# Designing a minibinder for a Streptomyces transglutaminase-like protein

The target is a transglutaminase-like superfamily protein from Streptomyces.

Target sequence: MREADDAYSYTRTAFEFVRDVISHSADSGDPRVPWRASDVLATRNGICYAKSVALTALLRARGVPAGLCCQRLTGDGTHPVVHGLVALRLPGHDRWVRVDPRGNGPGIDAQFSPEKERLAWAVREEFNEIDYPVVYAAPPEVILPALRGARNRSELWQNLPVGL

Starting binder sequence: QDPAAVDAVLRELGVSDSDRAILRVPKNGSDPEGYAEVLRIYLELTLGPRFRVTARPDEDNDDPDVVYLIIDIERLDANQ

Predicted starting complex, target first:
């Protein structure tokens, strides 16, 4: 009851903190590739996977079930890339909902909206985009090695995972 | 906690020479007290159980676009 309201408010605030206070590397131009939650905070920077890991850790710290989830996005249908975001379960609800802490800007308006999903991007099936159904406890095997292996954002961008 | 990761966090916050840091965050629809609590939790997750963190908004700041979060970090003695 009141505890559920506190968890709801905390979840919204944690989402907005990660979305707005931690920059997305593609937007800021920051060359660093943090992937541990501590490095993401220290640099206030990360790409979608790293920001999603940070949000997941914040939610779990207050007992909110949370994990990583993914989409395959393709732009015009020809440049597949795996996008990372967060799935969570609010107290008193029996369903998982998704939030996308990527960061807002022109054409991107991700919101904490558990009743009607508002992600950075909606999947477009006509462009071979996919909502992957699995919620991961830890980054999928294809994602973490890409983050660890890149020396900078430019190198990472050339080697982003294209599918799960 | 990885000692190098802890050192990096402390260095980026400017705590290496003091026990206090100030973080500027965008003012938006979120409650400044809520942002302080999220930041407190995030720092304790990254620094580990040998640190105690308090965080609060700076009530003396009238900036229309920015919330200043005052962060105090204390290293706990193992005997406490």
């Amino acid at each position: 009851m009141r505890e559920a309201d506190d968890a709801y408010s905390y979840t919204r605030t944690a989402f907005e903190f990660v979305r707005d206070v931690i920059s997305h590397s593609a937007d800021s131009g920051d060359p660093r590739v943090p992937w541990r939650a501590s490095d993401v905070l220290a640099t206030r920077n990360g790409i979608c996977y790293a920001k999603s890991v940070a949000l997941t850790a914040l939610l779990r710290a207050r007992g909110v079930p949370a994990g990583l989830c993914c989409q395959r996005l393709t732009g015009d249908g020809t440049h597949p890339v795996v996008h990372g975001l967060v799935a969570l379960r609010l107290p008193g609800h029996d369903r998982w909902v998704r939030v996308d802490p990527r960061g807002n800007g022109p054409g991107i308006d991700a919101q904490f909206s558990p009743e009607k999903e508002r992600l950075a991007w909606a999947v477009r099936e006509e462009f071979n985009e996919i909502d992957y159904p699995v919620v991961y406890a830890a980054p999928p095997e294809v994602i973490l090695p890409a983050l660890r292996g890149a020396r900078n954002r430019s190198e990472l961008w050339q080697n982003l995972p294209v599918g799960l | 906690q990885d000692p190098a990761a802890v050192d990096a966090v402390l260095r980026e916050l400017g705590v290496s020479d003091s026990d206090r840091a100030i973080l500027r965050v965008p003012k938006n629809g979120s409650d400044p007290e809520g942002y302080a609590e999220v930041l407190r939790i995030y720092l304790e997750l990254t620094l580990g159980p040998r640190f105690r963190v308090t965080a609060r908004p700076d009530e003396d700041n009238d900036d229309p676009d920015v919330v200043y979060l005052i962060i105090d970090i204390e290293r706990l003695d193992a005997n406490q």

All structures and binding effects here are computed, and only experiments could confirm them.

## The binder's second helix

What happens when Y35L replaces an aromatic ring with a branched side chain? Binder Y35 rests against target T13, E16, F17 and V21. Predicted affinity decreases, and the starting design remains the parent sequence, on which the next mutation is made. L35 reaches only T13, and binder L23 and V25 lose their contacts with target R44 and V21. Leucine is probably too short and the wrong shape to cover this patch as a flat ring does.

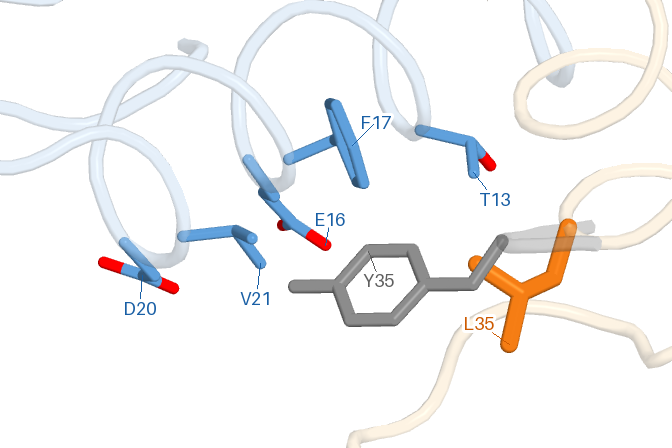
Y35L beside target T13, E16, F17, D20 and V21, with the old side chain in gray, the new one in orange and target residues in blue. Each close-up shows one of several predicted models, with close polar atoms joined by dashes; the text goes by what most predictions agree on, which may be fewer bonds.

How does the binder respond to V38A? Its V38 sits among target Y10, T13, A14, F17 and L58. Predicted affinity is far lower, and the mutation is dropped. No reliable binding arrangement emerges, so there are no new contacts to inspect. Valine's two methyl groups likely fill a largely hydrophobic hollow that alanine would leave partly empty.

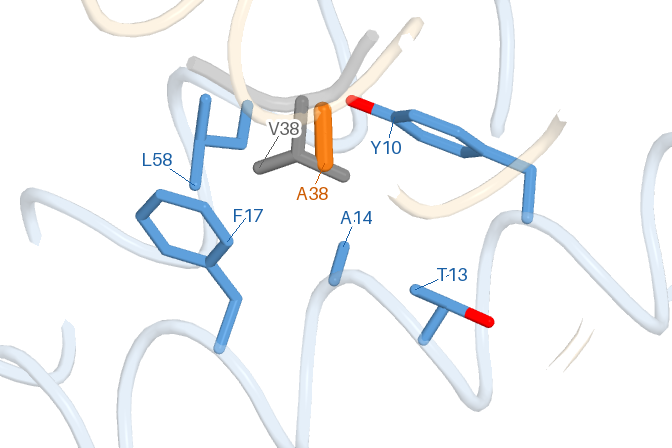
V38A with target Y10, T13, A14, F17 and L58.

## The second helix and its flanking loops

What does P49E do in the loop after this helix? Binder P49 has no consistent contact with the target. The predicted effect is positive, and E49 becomes part of the parent sequence. The glutamate makes no lasting contact either, although binder Y35 gains a hydrogen bond to the backbone of target E16. A change in loop flexibility or overall charge could be responsible, but the contacts do not establish a cause.

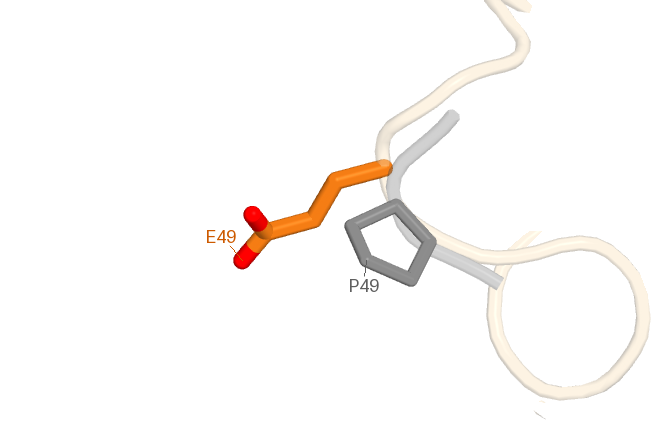
P49E, with no target residue near enough to be drawn.

What follows when G34L adds a side chain to the second helix? Binder G34 only grazes target T13. The mutation is computed to be unfavorable and is not kept. L34 lies against target S9 and T13, and binder Y42 picks up target I22, but binder Y35 loses both its packing and its hydrogen bond with target E16. The added bulk may push the neighboring ring out of position.

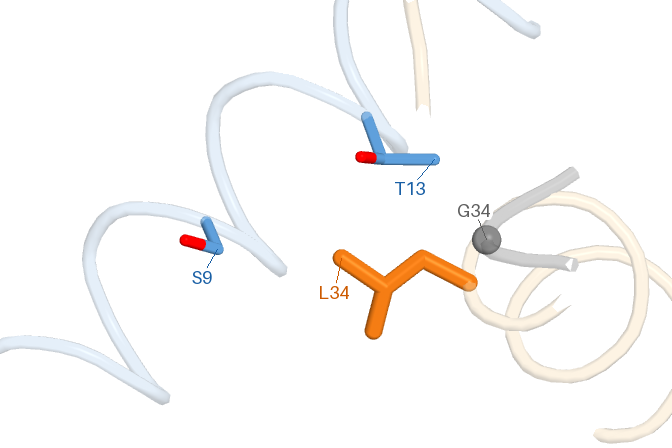
G34L next to target S9 and T13.

How does removing a hydroxyl with Y35F affect the interface? In the parent sequence, Y35 covers target T13, E16, F17 and V21 and hydrogen bonds to the E16 backbone. Predicted affinity increases, so the parent sequence now carries both P49E and Y35F. F35 gives up the hydrogen bond but keeps all of the packing, and binder P26 comes to rest on target D20. Together with the leucine result, this suggests that the ring is what matters. The hydroxyl may not repay the cost of shedding its water.

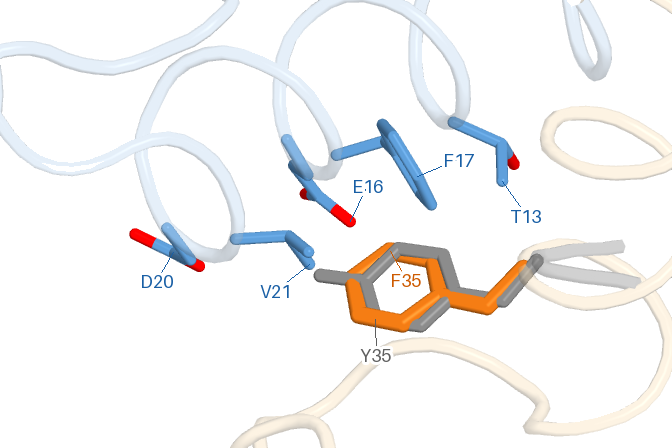
Y35F with target T13, E16, F17, D20 and V21.

What comes of placing a ring in the loop before the helix, with G29F? Binder G29 makes no persistent target contact. Predicted affinity is lower, and the glycine stays. F29 finds nothing to rest on, while the adjacent binder N28 switches its hydrogen bond from target D20 to E16. Glycine may allow a loop shape that phenylalanine disturbs.

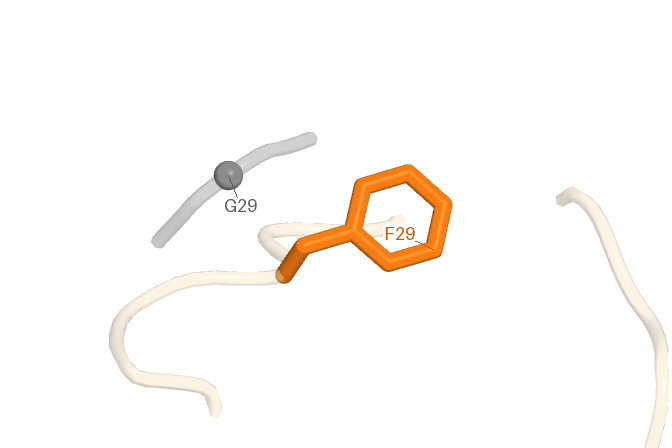
G29F, which has no target residue close enough to show.

## The second helix opposite target T13 and F17

How does G34L fare with F35 as its neighbor? Binder G34 still just brushes target T13. In this round predicted affinity decreases sharply, and the parent sequence is unchanged. L34 again meets target S9 and T13, and binder Y42 again reaches target I22. However, binder F35 parts from target E16 and binder P26 from target D20. With either ring at position 35, leucine seems to interfere with existing packing.

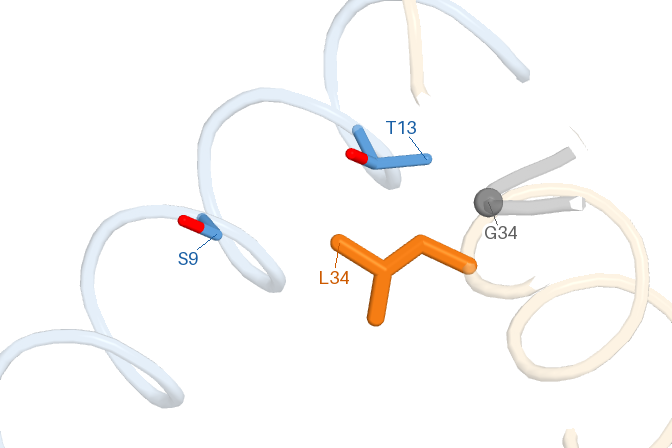
G34L in the F35 binder, beside target S9 and T13.

What about the polar, flexible side chain of G34Q? It replaces the same glycine at the edge of target T13. The predicted effect is strongly negative, so it is set aside. Q34 touches target S9, Y10 and T13, but the binder shifts on the target. Binder E12 trades its salt bridge with target R32 for one with R44 and leaves target A42, while binder L23 loses R44. Making room for glutamine appears to disturb distant parts of the interface.

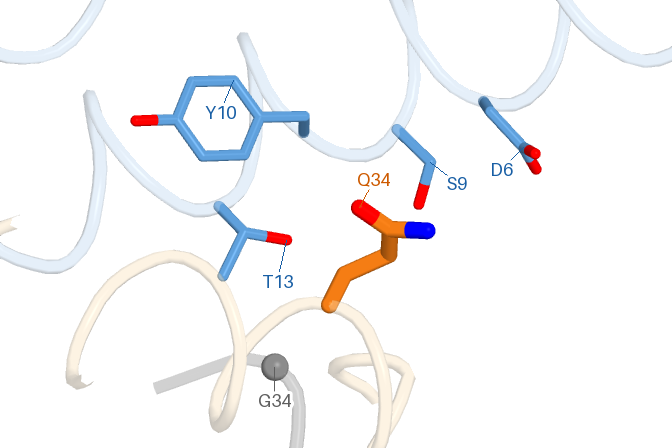
G34Q among target D6, S9, Y10 and T13.

What is the effect of shortening a leucine with L39A? Binder L39 leans on target F17. Predicted affinity decreases, and the leucine is retained. A39 still touches F17, but binder Y42 loses target A37 while gaining I22, and binder R40 comes close to the like-charged target R62. Thinner hydrophobic packing and some charge repulsion may both contribute.

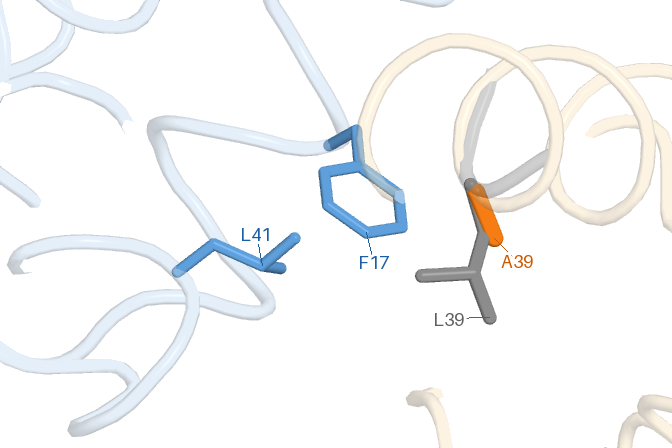
L39A near target F17 and L41.

Where does G34N, a shorter amide than glutamine, leave the design? Here again the residue replaced is the binder glycine that skims target T13. The mutation is computed to be highly unfavorable and is discarded. N34 packs against T13 with no other contact changes, so the contacts alone do not explain the loss. Since leucine, glutamine and asparagine all lower predicted affinity, the simplest inference is that the helix approaches too closely here to accommodate them comfortably.

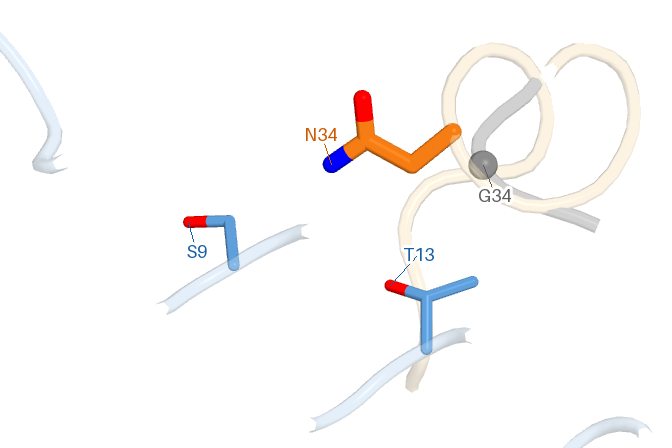
G34N with target S9 and T13.

## The first strand and target R44

What happens when L23S puts a small polar residue in the binder's first strand? L23 lies against R44 in a target loop. Predicted affinity is much lower, and the parent sequence keeps its leucine. S23 has no stable target contact, and the binder moves. Its V9 and E12 leave target A42, and the salt bridge from E12 to target R32 breaks, although binder I41 gains target L58. Arginine has a hydrocarbon stem that leucine can pack against, and this contact may help hold the binder's first helix in place.

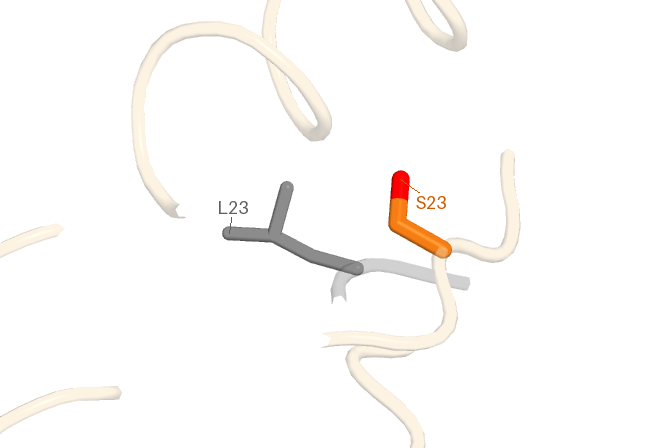
L23S, with the old binder overlaid on the new pose and no target residue close enough to be drawn.

## The pocket between target F17, L41 and L58

What does losing a hydroxyl mean in Y42F? Binder Y42 nestles among target F17, A37, L41, A54 and L58, and hydrogen bonds to the backbone of A37 and L41. Predicted affinity decreases steeply, and the mutation is rejected. The complex has no dependable predicted arrangement. Because the hydroxyl is the only difference, its hydrogen bonds probably anchor the binder. The same chemical change that is computed to be favorable at position 35 has the opposite effect here.

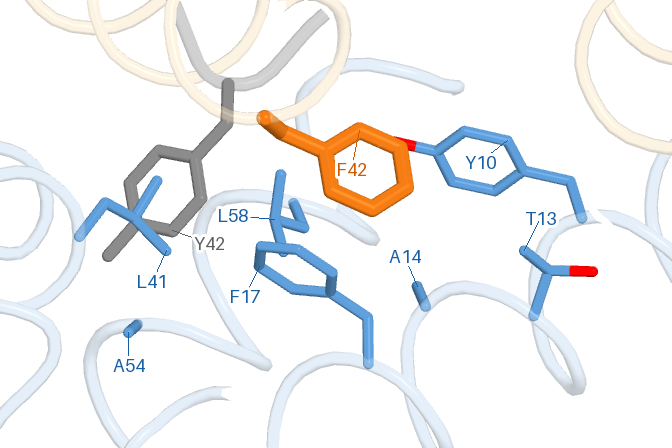
Y42F surrounded by target Y10, T13, A14, F17, L41, A54 and L58.

How does the pocket respond to Y42I? This mutation removes both the ring that reaches target F17 and the hydroxyl that meets the target backbone. The predicted effect is large and negative, so tyrosine stays. I42 touches only target L41 and L58. The backbone of binder R24 gains a hydrogen bond to target R44, while binder N28 loses its bond to target D20. Isoleucine presumably cannot reach deep enough, and it has no polar group to offer the backbone.

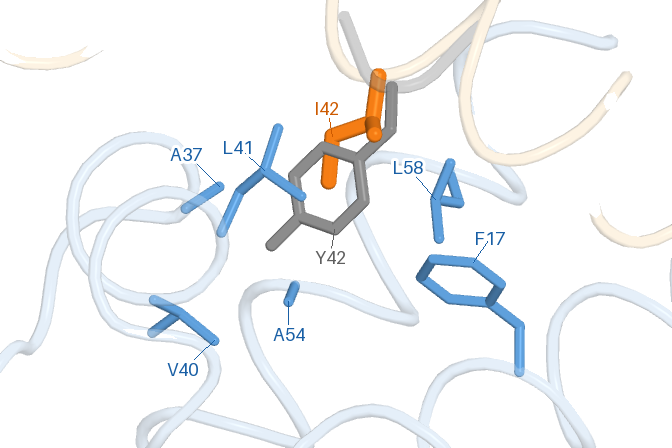
Y42I with target F17, A37, V40, L41, A54 and L58.

What does the smaller side chain of Y42V do? It replaces the same tyrosine, which spans the pocket from target F17 to A37 and A54. Predicted affinity is far lower, and the parent sequence stands. V42 contacts just target L41 and L58, and the neighboring binder L43 loses its hold on target L41. Valine likely leaves much of the pocket unfilled, as well as losing the hydrogen bonds.

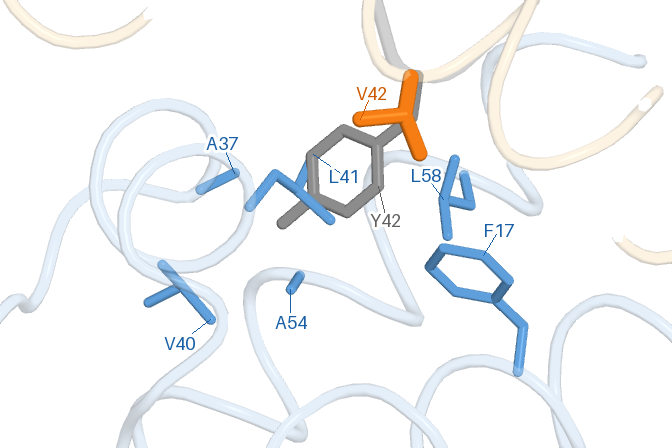
V42, introduced by Y42V, facing target F17, A37, V40, L41, A54 and L58.

And how does Y42L compare, with its branch farther from the backbone? It also gives up tyrosine's ring packing and its bonds to target A37 and L41. The mutation is computed to be unfavorable, though less severely than the other replacements here, and is not carried forward. L42 likewise reaches only target L41 and L58. Binder R24 gains a backbone hydrogen bond to target R44 and binder I41 meets target L58, while binder P26 leaves target D20. Leucine suits a helix better than isoleucine or valine, which may soften the loss, but no replacement tested supplies the hydroxyl.

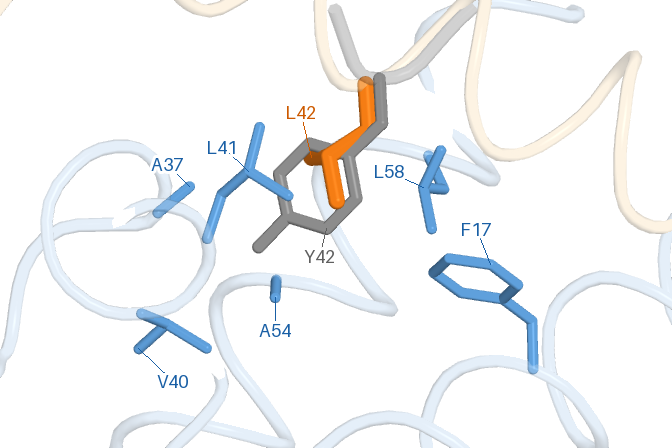
Y42L alongside target F17, A37, V40, L41, A54 and L58.

## What the target wants from a binder

The best design carries P49E and Y35F. Its predicted affinity is much higher than that of the starting design, and its interface is modelled with confidence.

Final binder sequence: QDPAAVDAVLRELGVSDSDRAILRVPKNGSDPEGFAEVLRIYLELTLGERFRVTARPDEDNDDPDVVYLIIDIERLDANQ

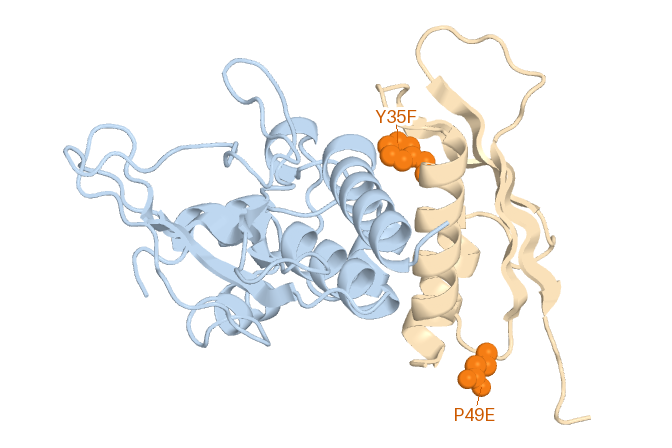
The whole final complex, with the target in pale blue, the binder in pale orange and the side chains that differ from the start as orange spheres.

The predictions favor a binder helix that lays hydrophobic side chains against the target surface around Y10, F17, L41 and L58. Binder position 42 calls for tyrosine, which both fills its pocket and hydrogen bonds to the backbone of target A37 and L41. Position 35 calls for an aromatic ring over target T13, E16, F17 and V21, preferably phenylalanine. Valine at 38 and leucine at 39 complete the packing around target F17.

Beyond that helix, the predictions favor leucine at binder position 23 against target R44, which appears to support the salt bridge from binder E12 to target R32. They also prefer glutamate to proline at binder position 49, for reasons the contacts leave open.

The changes to avoid, according to these predictions, are shrinking the hydrophobic residues at binder positions 23, 38 and 39, exchanging the ring at 35 for leucine, and removing the hydroxyl at 42. Binder positions 29 and 34 are best left as glycine among the residues tested, even where a larger side chain would touch more of the target.